Designing a Minibinder Against YopX

A phenylalanine lay between two glycines in a loop of the YopX protein, just ahead of a β-strand. That loop and strand formed the core of the site addressed here by a 63-residue minibinder.

Target sequence: MREILFRGKCRKSGRWIYGDLLKHGENDYSIYEEGKAYSIPVREETIGQYIGFKDYDGNRIFEGDIIKVSRKSKCGFGDIYGLVVAEWDSKQRAFVLLPSDDYFDDIRMIAVVNNKYNNPDLYKEVIA

Starting binder sequence: MSLAEYLRMAAEEVRETGLLFNFEYEDESGTEISALLEKNEDGNADVTIRAEGEVEELELKPQ

In the starting design, the binder's first helix and first strand gathered around this phenylalanine, target F77, while the strand paired with the target backbone at D79 and Y81. Each mutant was built from the working design, meaning the best one found up to that point. All structures were computer models, and all effects on binding were predicted from them rather than measured.

1. The first mutant combined L19I and L20M. Binder L19, in the loop before the first strand, had rested against target I80, Y81, G82 and S100, while L20 had packed on Y81 and hydrogen-bonded to its backbone. Swapped into the working design, the pair severely impaired predicted binding and was discarded. No reliable bound arrangement emerged. Branching near the backbone may have made isoleucine a poor fit, but the two mutations could not be judged separately.

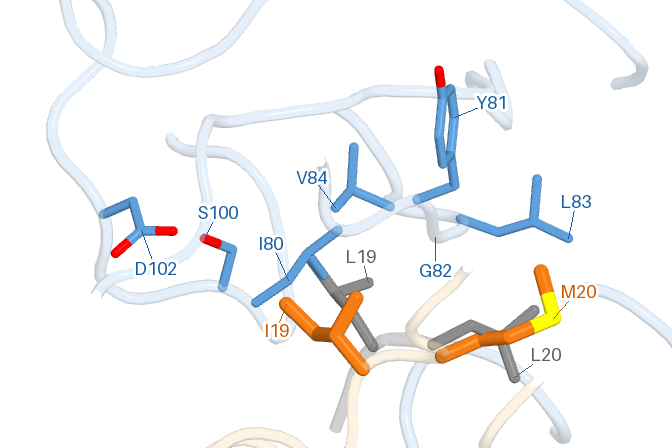
L19I and L20M near target I80, Y81, G82 and S100, with old side chains in gray, new ones in orange and target residues in blue. These views use one predicted model apiece and draw its polar contacts as dashes; the text counts only contacts that most of the models share.

2. F23E replaced a ring on the binder's first strand that had packed against target F77. Its predicted effect was to weaken binding greatly, and F23 was kept. The complex could no longer be modelled with confidence. A charged carboxylate was probably a poor substitute for a nonpolar surface beside the target's ring.

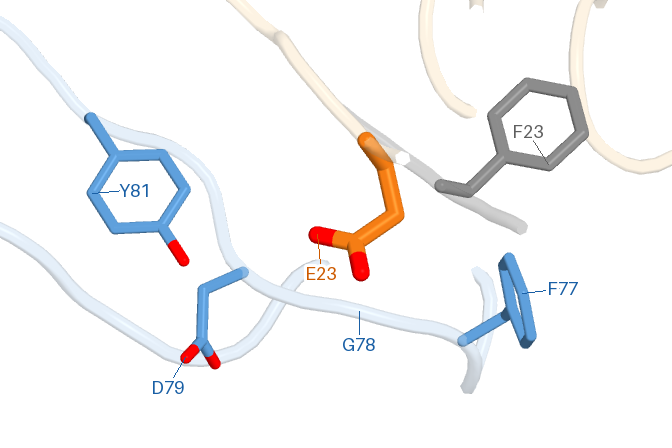
F23E beside target F77, G78 and D79.

3. L20H changed the binder leucine that had met target Y81 through both side chain and backbone. Against the target, this mutant was predicted to outperform the working design, and it took over that role. Histidine preserved both interactions, and binder L36 now also reached Y81. A flat, partly polar side chain may have suited the tyrosine better than leucine did, or left more room for neighbors to approach it.

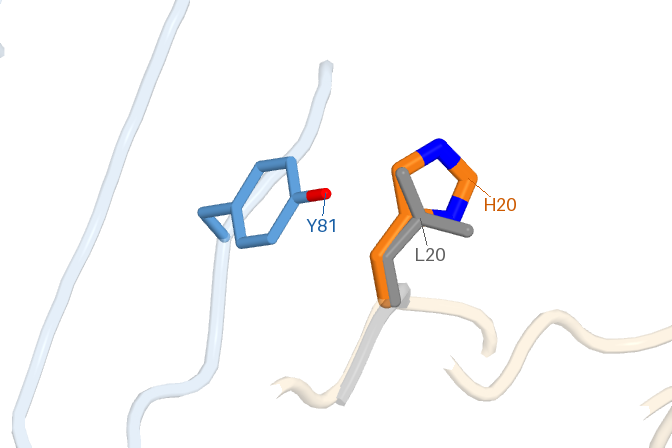
L20H beside target Y81.

4. L3F altered a binder helix position with no lasting target contact, and H20A removed the ring lying against target Y81. Together they left predicted binding about the same and were not adopted. F3 stayed off the target, while A20 retained the backbone bond and packing with Y81. Binder T17 gained contact with target S100, and binder N22 lost its packing on Y81. A ring at position 20 therefore seemed dispensable, at least in this combination.

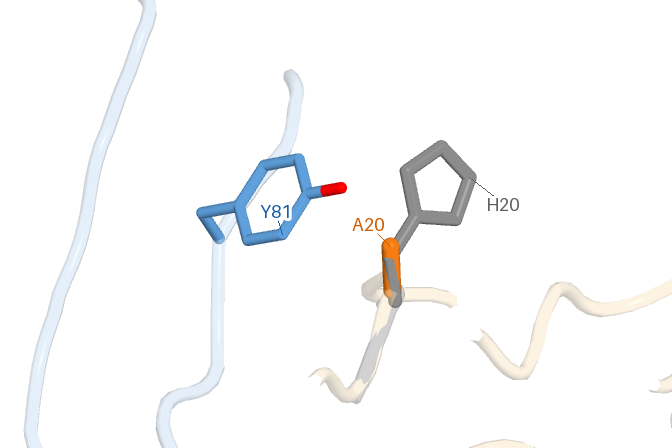
H20A beside target Y81.

5. M9R put a charge on the binder helix where methionine had touched target C75 and F77. The computed effect on binding was negligible, so M9 stayed. Arginine kept the contact with F77 but not with C75. Its long hydrocarbon stem could plausibly do part of methionine's job.

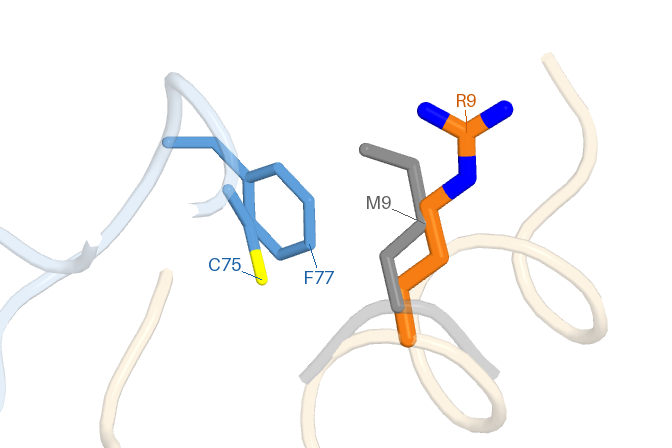
M9R near target C75 and F77.

6. Y6F removed the hydroxyl from a binder helix tyrosine that had leaned on target F77. The mutant was predicted to perform far worse than the working design and was dropped. It yielded no dependable docked structure. Because no hydrogen bond to the target had been seen for the hydroxyl, the contacts did not explain so large a loss.

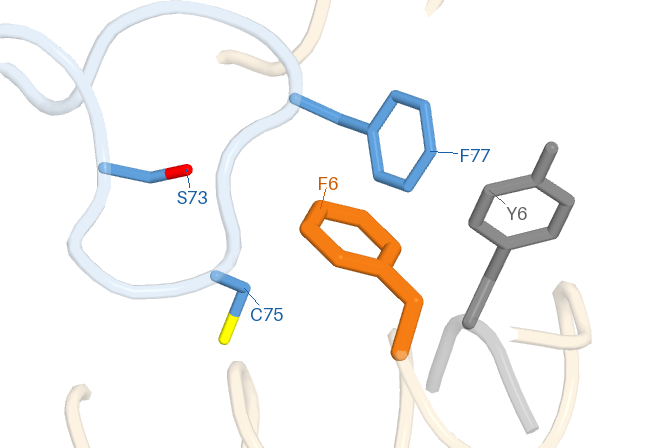
Y6F near target S73, C75 and F77.

7. Y6K exchanged the same tyrosine, with its contact to target F77, for a flexible, positively charged side chain. The substitution boosted predicted binding and was carried forward. Lysine still packed on F77, presumably through its methylene groups. Tyrosine and lysine both offer a nonpolar body with a polar tip, which phenylalanine lacks, and that combination may have suited this position.

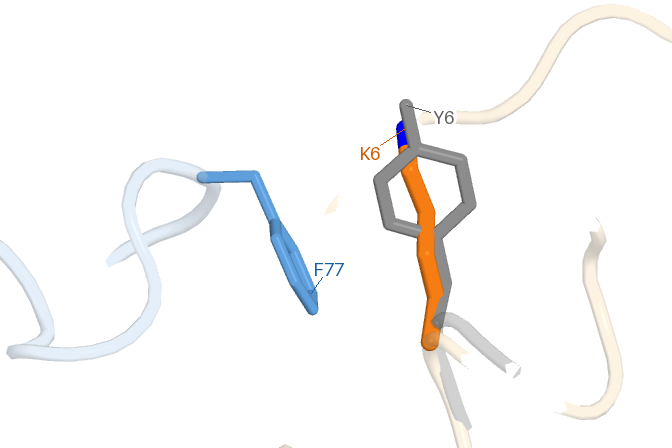
Y6K beside target F77.

8. M1P and E41K were introduced together. Binder M1 had only grazed target F77, and E41 lay in a loop without persistent target contact. In the models, the pair left binding essentially as it was, and neither mutation was retained. Neither new residue engaged the target steadily, consistent with both positions lying outside the functional interface.

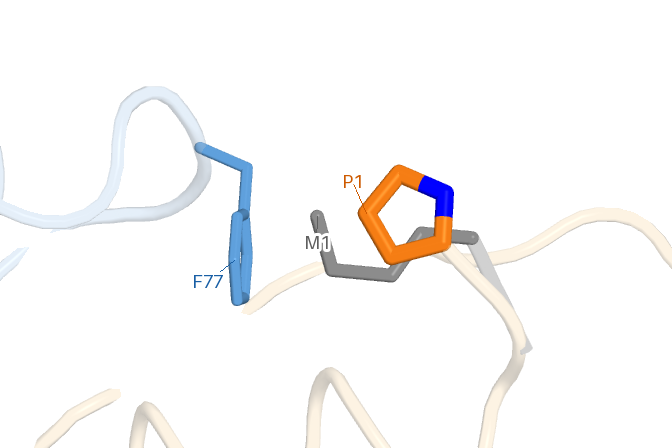
M1P with target F77.

9. L19Q and H20N placed amides at two binder positions, one that had covered target I80, Y81, G82 and S100 and one that had lain against Y81. Predicted performance fell far below that of the working design, which stood. Q19 formed a hydrogen bond to target R71 but packed only on I80, and N20 kept just its backbone bond. Binder L36 also left Y81, although binder E13 gained contact with target C75. The new interactions apparently could not repay the lost packing along the target strand.

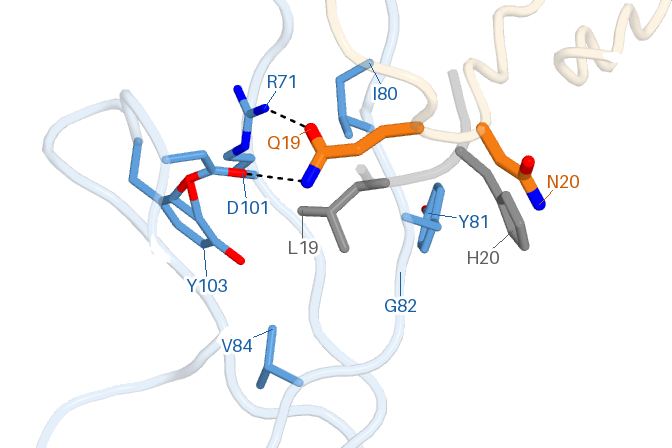
L19Q and H20N near target R71, I80, Y81 and G82.

10. K6F replaced the binder lysine resting on target F77, while R50E reversed a charge on the binder's third strand, which made no regular target contact there. The combination sharply impaired predicted binding and was rejected. No trustworthy complex was obtained. R50E may have contributed, but the result echoed Y6F and again suggested that phenylalanine was unsuitable at position 6.

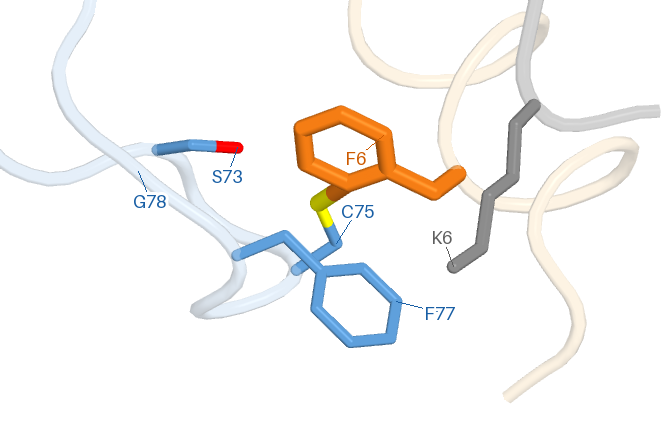
K6F near target S73, C75, F77 and G78.

11. S29D added a negative charge to a binder loop position that had not engaged the target. Binding was predicted to remain much as before, and S29 was kept. The aspartate also found no partner, so its charge probably had little to act on.

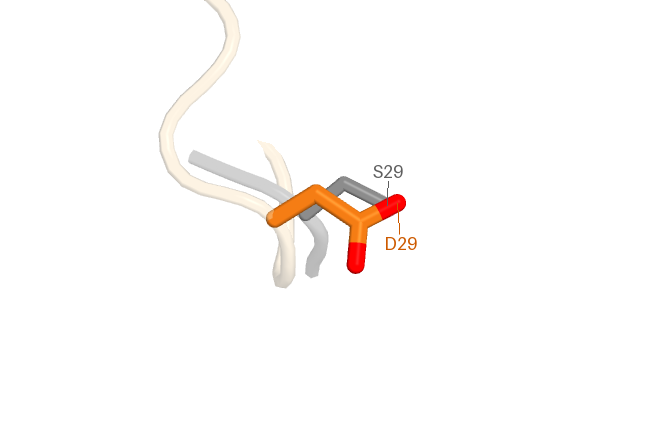
S29D, with no target residue close enough to be drawn.

12. M1P was next tested alone, removing the binder methionine that had brushed target F77. The mutant was computed to perform on par with the working design and was not taken up. Proline made no stable contact, supporting the view that the fleeting touch of M1 added little.

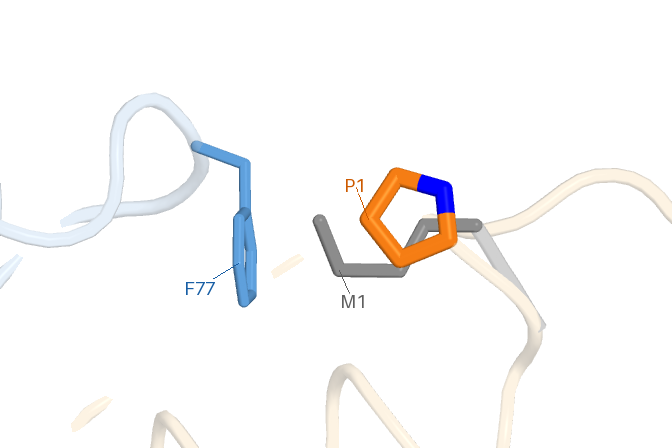
The single mutation M1P with target F77.

13. H20L restored the binder's original leucine, and N22H changed a nearby strand residue. Both H20 and N22 had packed on target Y81, with backbone bonds to Y81 and D79, respectively. The pair impaired predicted binding and was set aside. Both backbone bonds survived and L20 still touched Y81, but H22 and binder L36 did not. Thinner coverage of the tyrosine was a likely cause, and reversing the earlier L20H gain could have accounted for some of the loss.

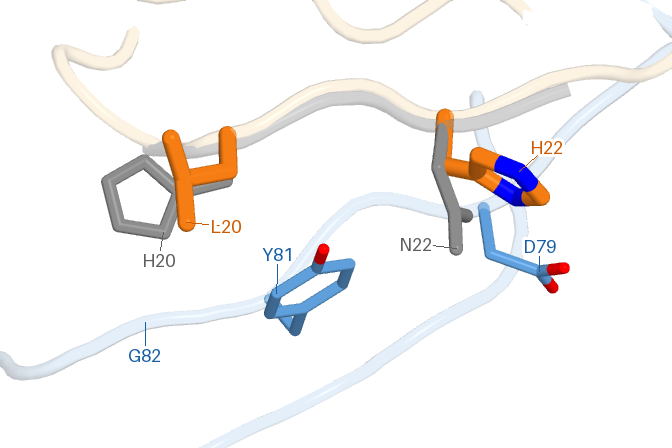
H20L and N22H near target D79, Y81 and G82.

14. M9V and N22S shortened two binder side chains. M9 had contacted target C75 and F77, while N22 had packed on Y81 and bonded to the D79 backbone. Their joint effect was to weaken modelled binding, so the working design was unchanged. V9 touched target K74 and C75 but not F77, and S22 kept the asparagine's contacts. Binder K6 gained target C75 and binder E13 hydrogen-bonded to target S73, but binder L36 lost Y81. The helix may have settled less favorably, though neither mutation could be singled out.

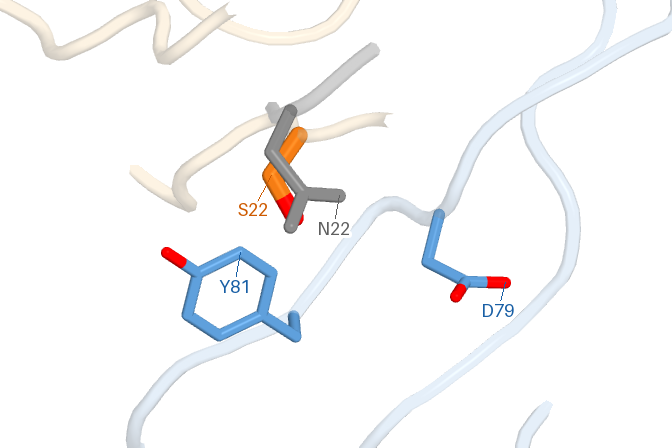
N22S beside target D79 and Y81.

15. E13K reversed the charge of a binder helix glutamate. E13 had formed a salt bridge with target R71, hydrogen-bonded to the K74 backbone and packed against S73, K74 and I80. The mutant was predicted to fare far worse than the working design and was discarded. Lysine held none of these contacts steadily. It could not accept the hydrogen bond and was probably repelled by the positive R71 and K74.

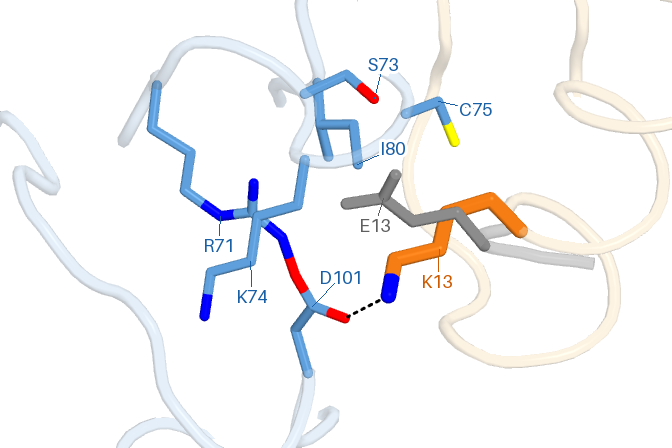
E13K near target R71, S73, K74 and I80.

16. F23Y added a hydroxyl to the binder ring that had packed on target F77. This change reduced predicted binding, and phenylalanine remained. Y23 touched both F77 and G78 of the target, and binder E13 gained a hydrogen bond to target S73, but binder M9 lost F77. Taken with F23E, the result suggested that polar groups disturbed the packing here.

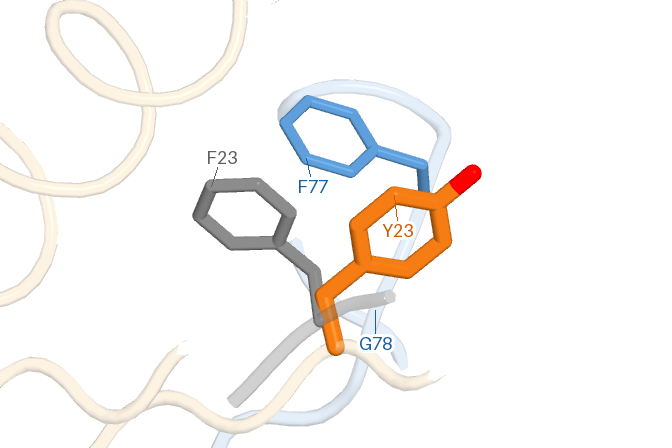
F23Y beside target F77 and G78.

17. N22E replaced the binder asparagine that had touched target Y81 and paired with the D79 backbone. The predicted consequence was weaker binding, and the mutation was not kept. Glutamate made the same contacts, so these offered no explanation. Repulsion from the carboxylate of target D79 was one possibility.

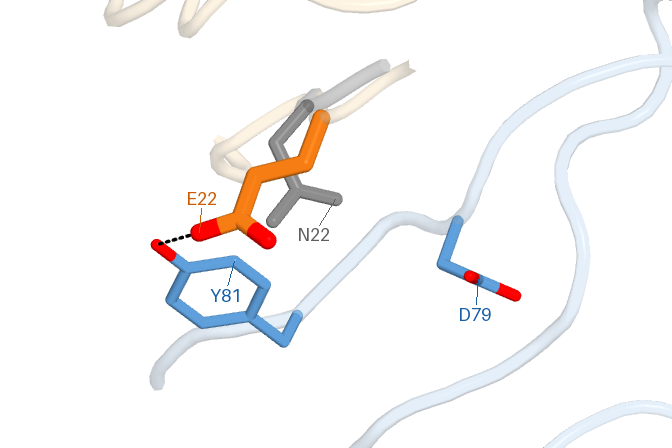
N22E beside target D79 and Y81.

18. N22P changed that same asparagine, with its links to target D79 and Y81, while V47A trimmed a residue on the binder's third strand with no sustained target contact. The mutant was predicted to perform better and became the working design. Proline, lacking an amide hydrogen, gave up the backbone bond to D79 but still packed on Y81. Binder M9, F21 and L36 lost contact with target F77, G78 and Y81, respectively, so the contacts did not account for the gain. Proline may have fixed the strand in a favorable shape, but V47A could also have been responsible.

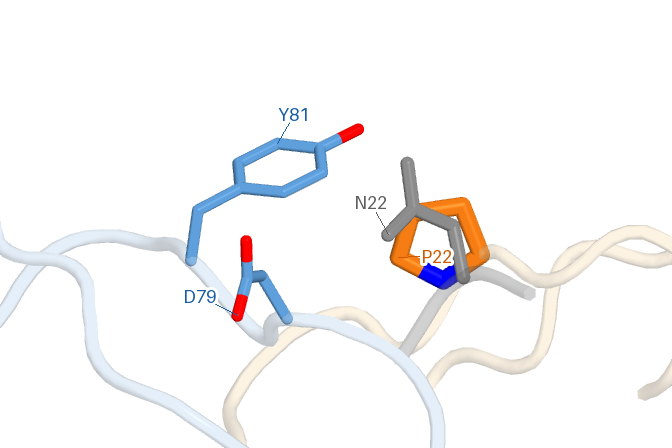
N22P beside target D79 and Y81.

19. H20Q replaced the binder histidine packed on target Y81, and K39L changed a second-strand lysine that had only skimmed target A128. Together they greatly impaired predicted binding and were rejected. Q20 kept the backbone bond to Y81 but lost the packing, and L39 had no consistent target contact. The mutant containing H20N had lost the same packing, which hinted that amides suited this position poorly, although neither was tested alone.

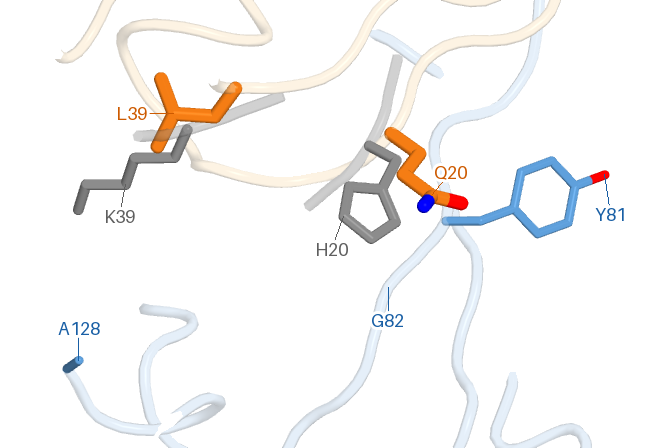
H20Q and K39L near target Y81, G82 and A128.

The best design overall was mutant 18, which carried Y6K, L20H, N22P and V47A. Its interface was modelled with confidence, and its predicted binding was far better than that of the starting design.

Final binder sequence: MSLAEKLRMAAEEVRETGLHFPFEYEDESGTEISALLEKNEDGNADATIRAEGEVEELELKPQ

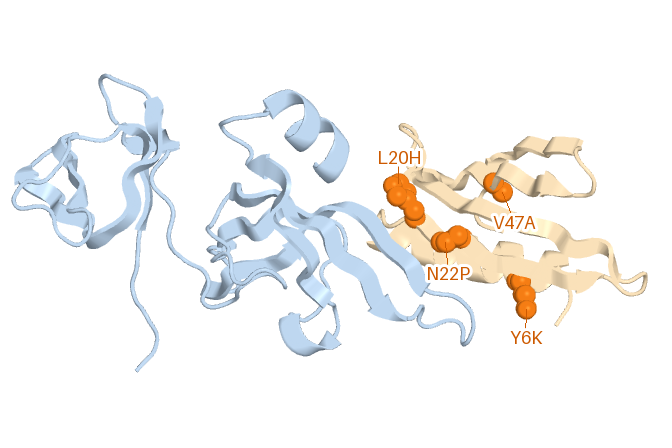
The final complex, with the target in pale blue, the binder in pale orange and side chains that differ from the start as orange spheres.

The predictions favored a binder that surrounded target F77 with nonpolar surface, supplied by F21, F23 and the stem of K6. Phenylalanine was preferred to tyrosine or glutamate at binder position 23, whereas position 6 did best with lysine and poorly with phenylalanine. Position 9, beside target C75, accepted methionine or arginine. At position 13, the models favored an acidic side chain able to pair with target R71 and accept a hydrogen bond from the K74 backbone.

Along the target strand, the predictions favored leucine at binder position 19, spanning I80 to G82 and reaching S100, which binder T17 also contacted. Position 20 did well with a backbone bond to target Y81 and a side chain that packed on it, as histidine did. Proline at position 22, tested only alongside V47A, was favored despite the loss of a backbone bond. The changes to avoid, by these predictions, were a positive charge at 13, phenylalanine at 6, glutamate at 22, polar groups at 23 and, less certainly, amides at 19 and 20 that left target Y81 uncovered.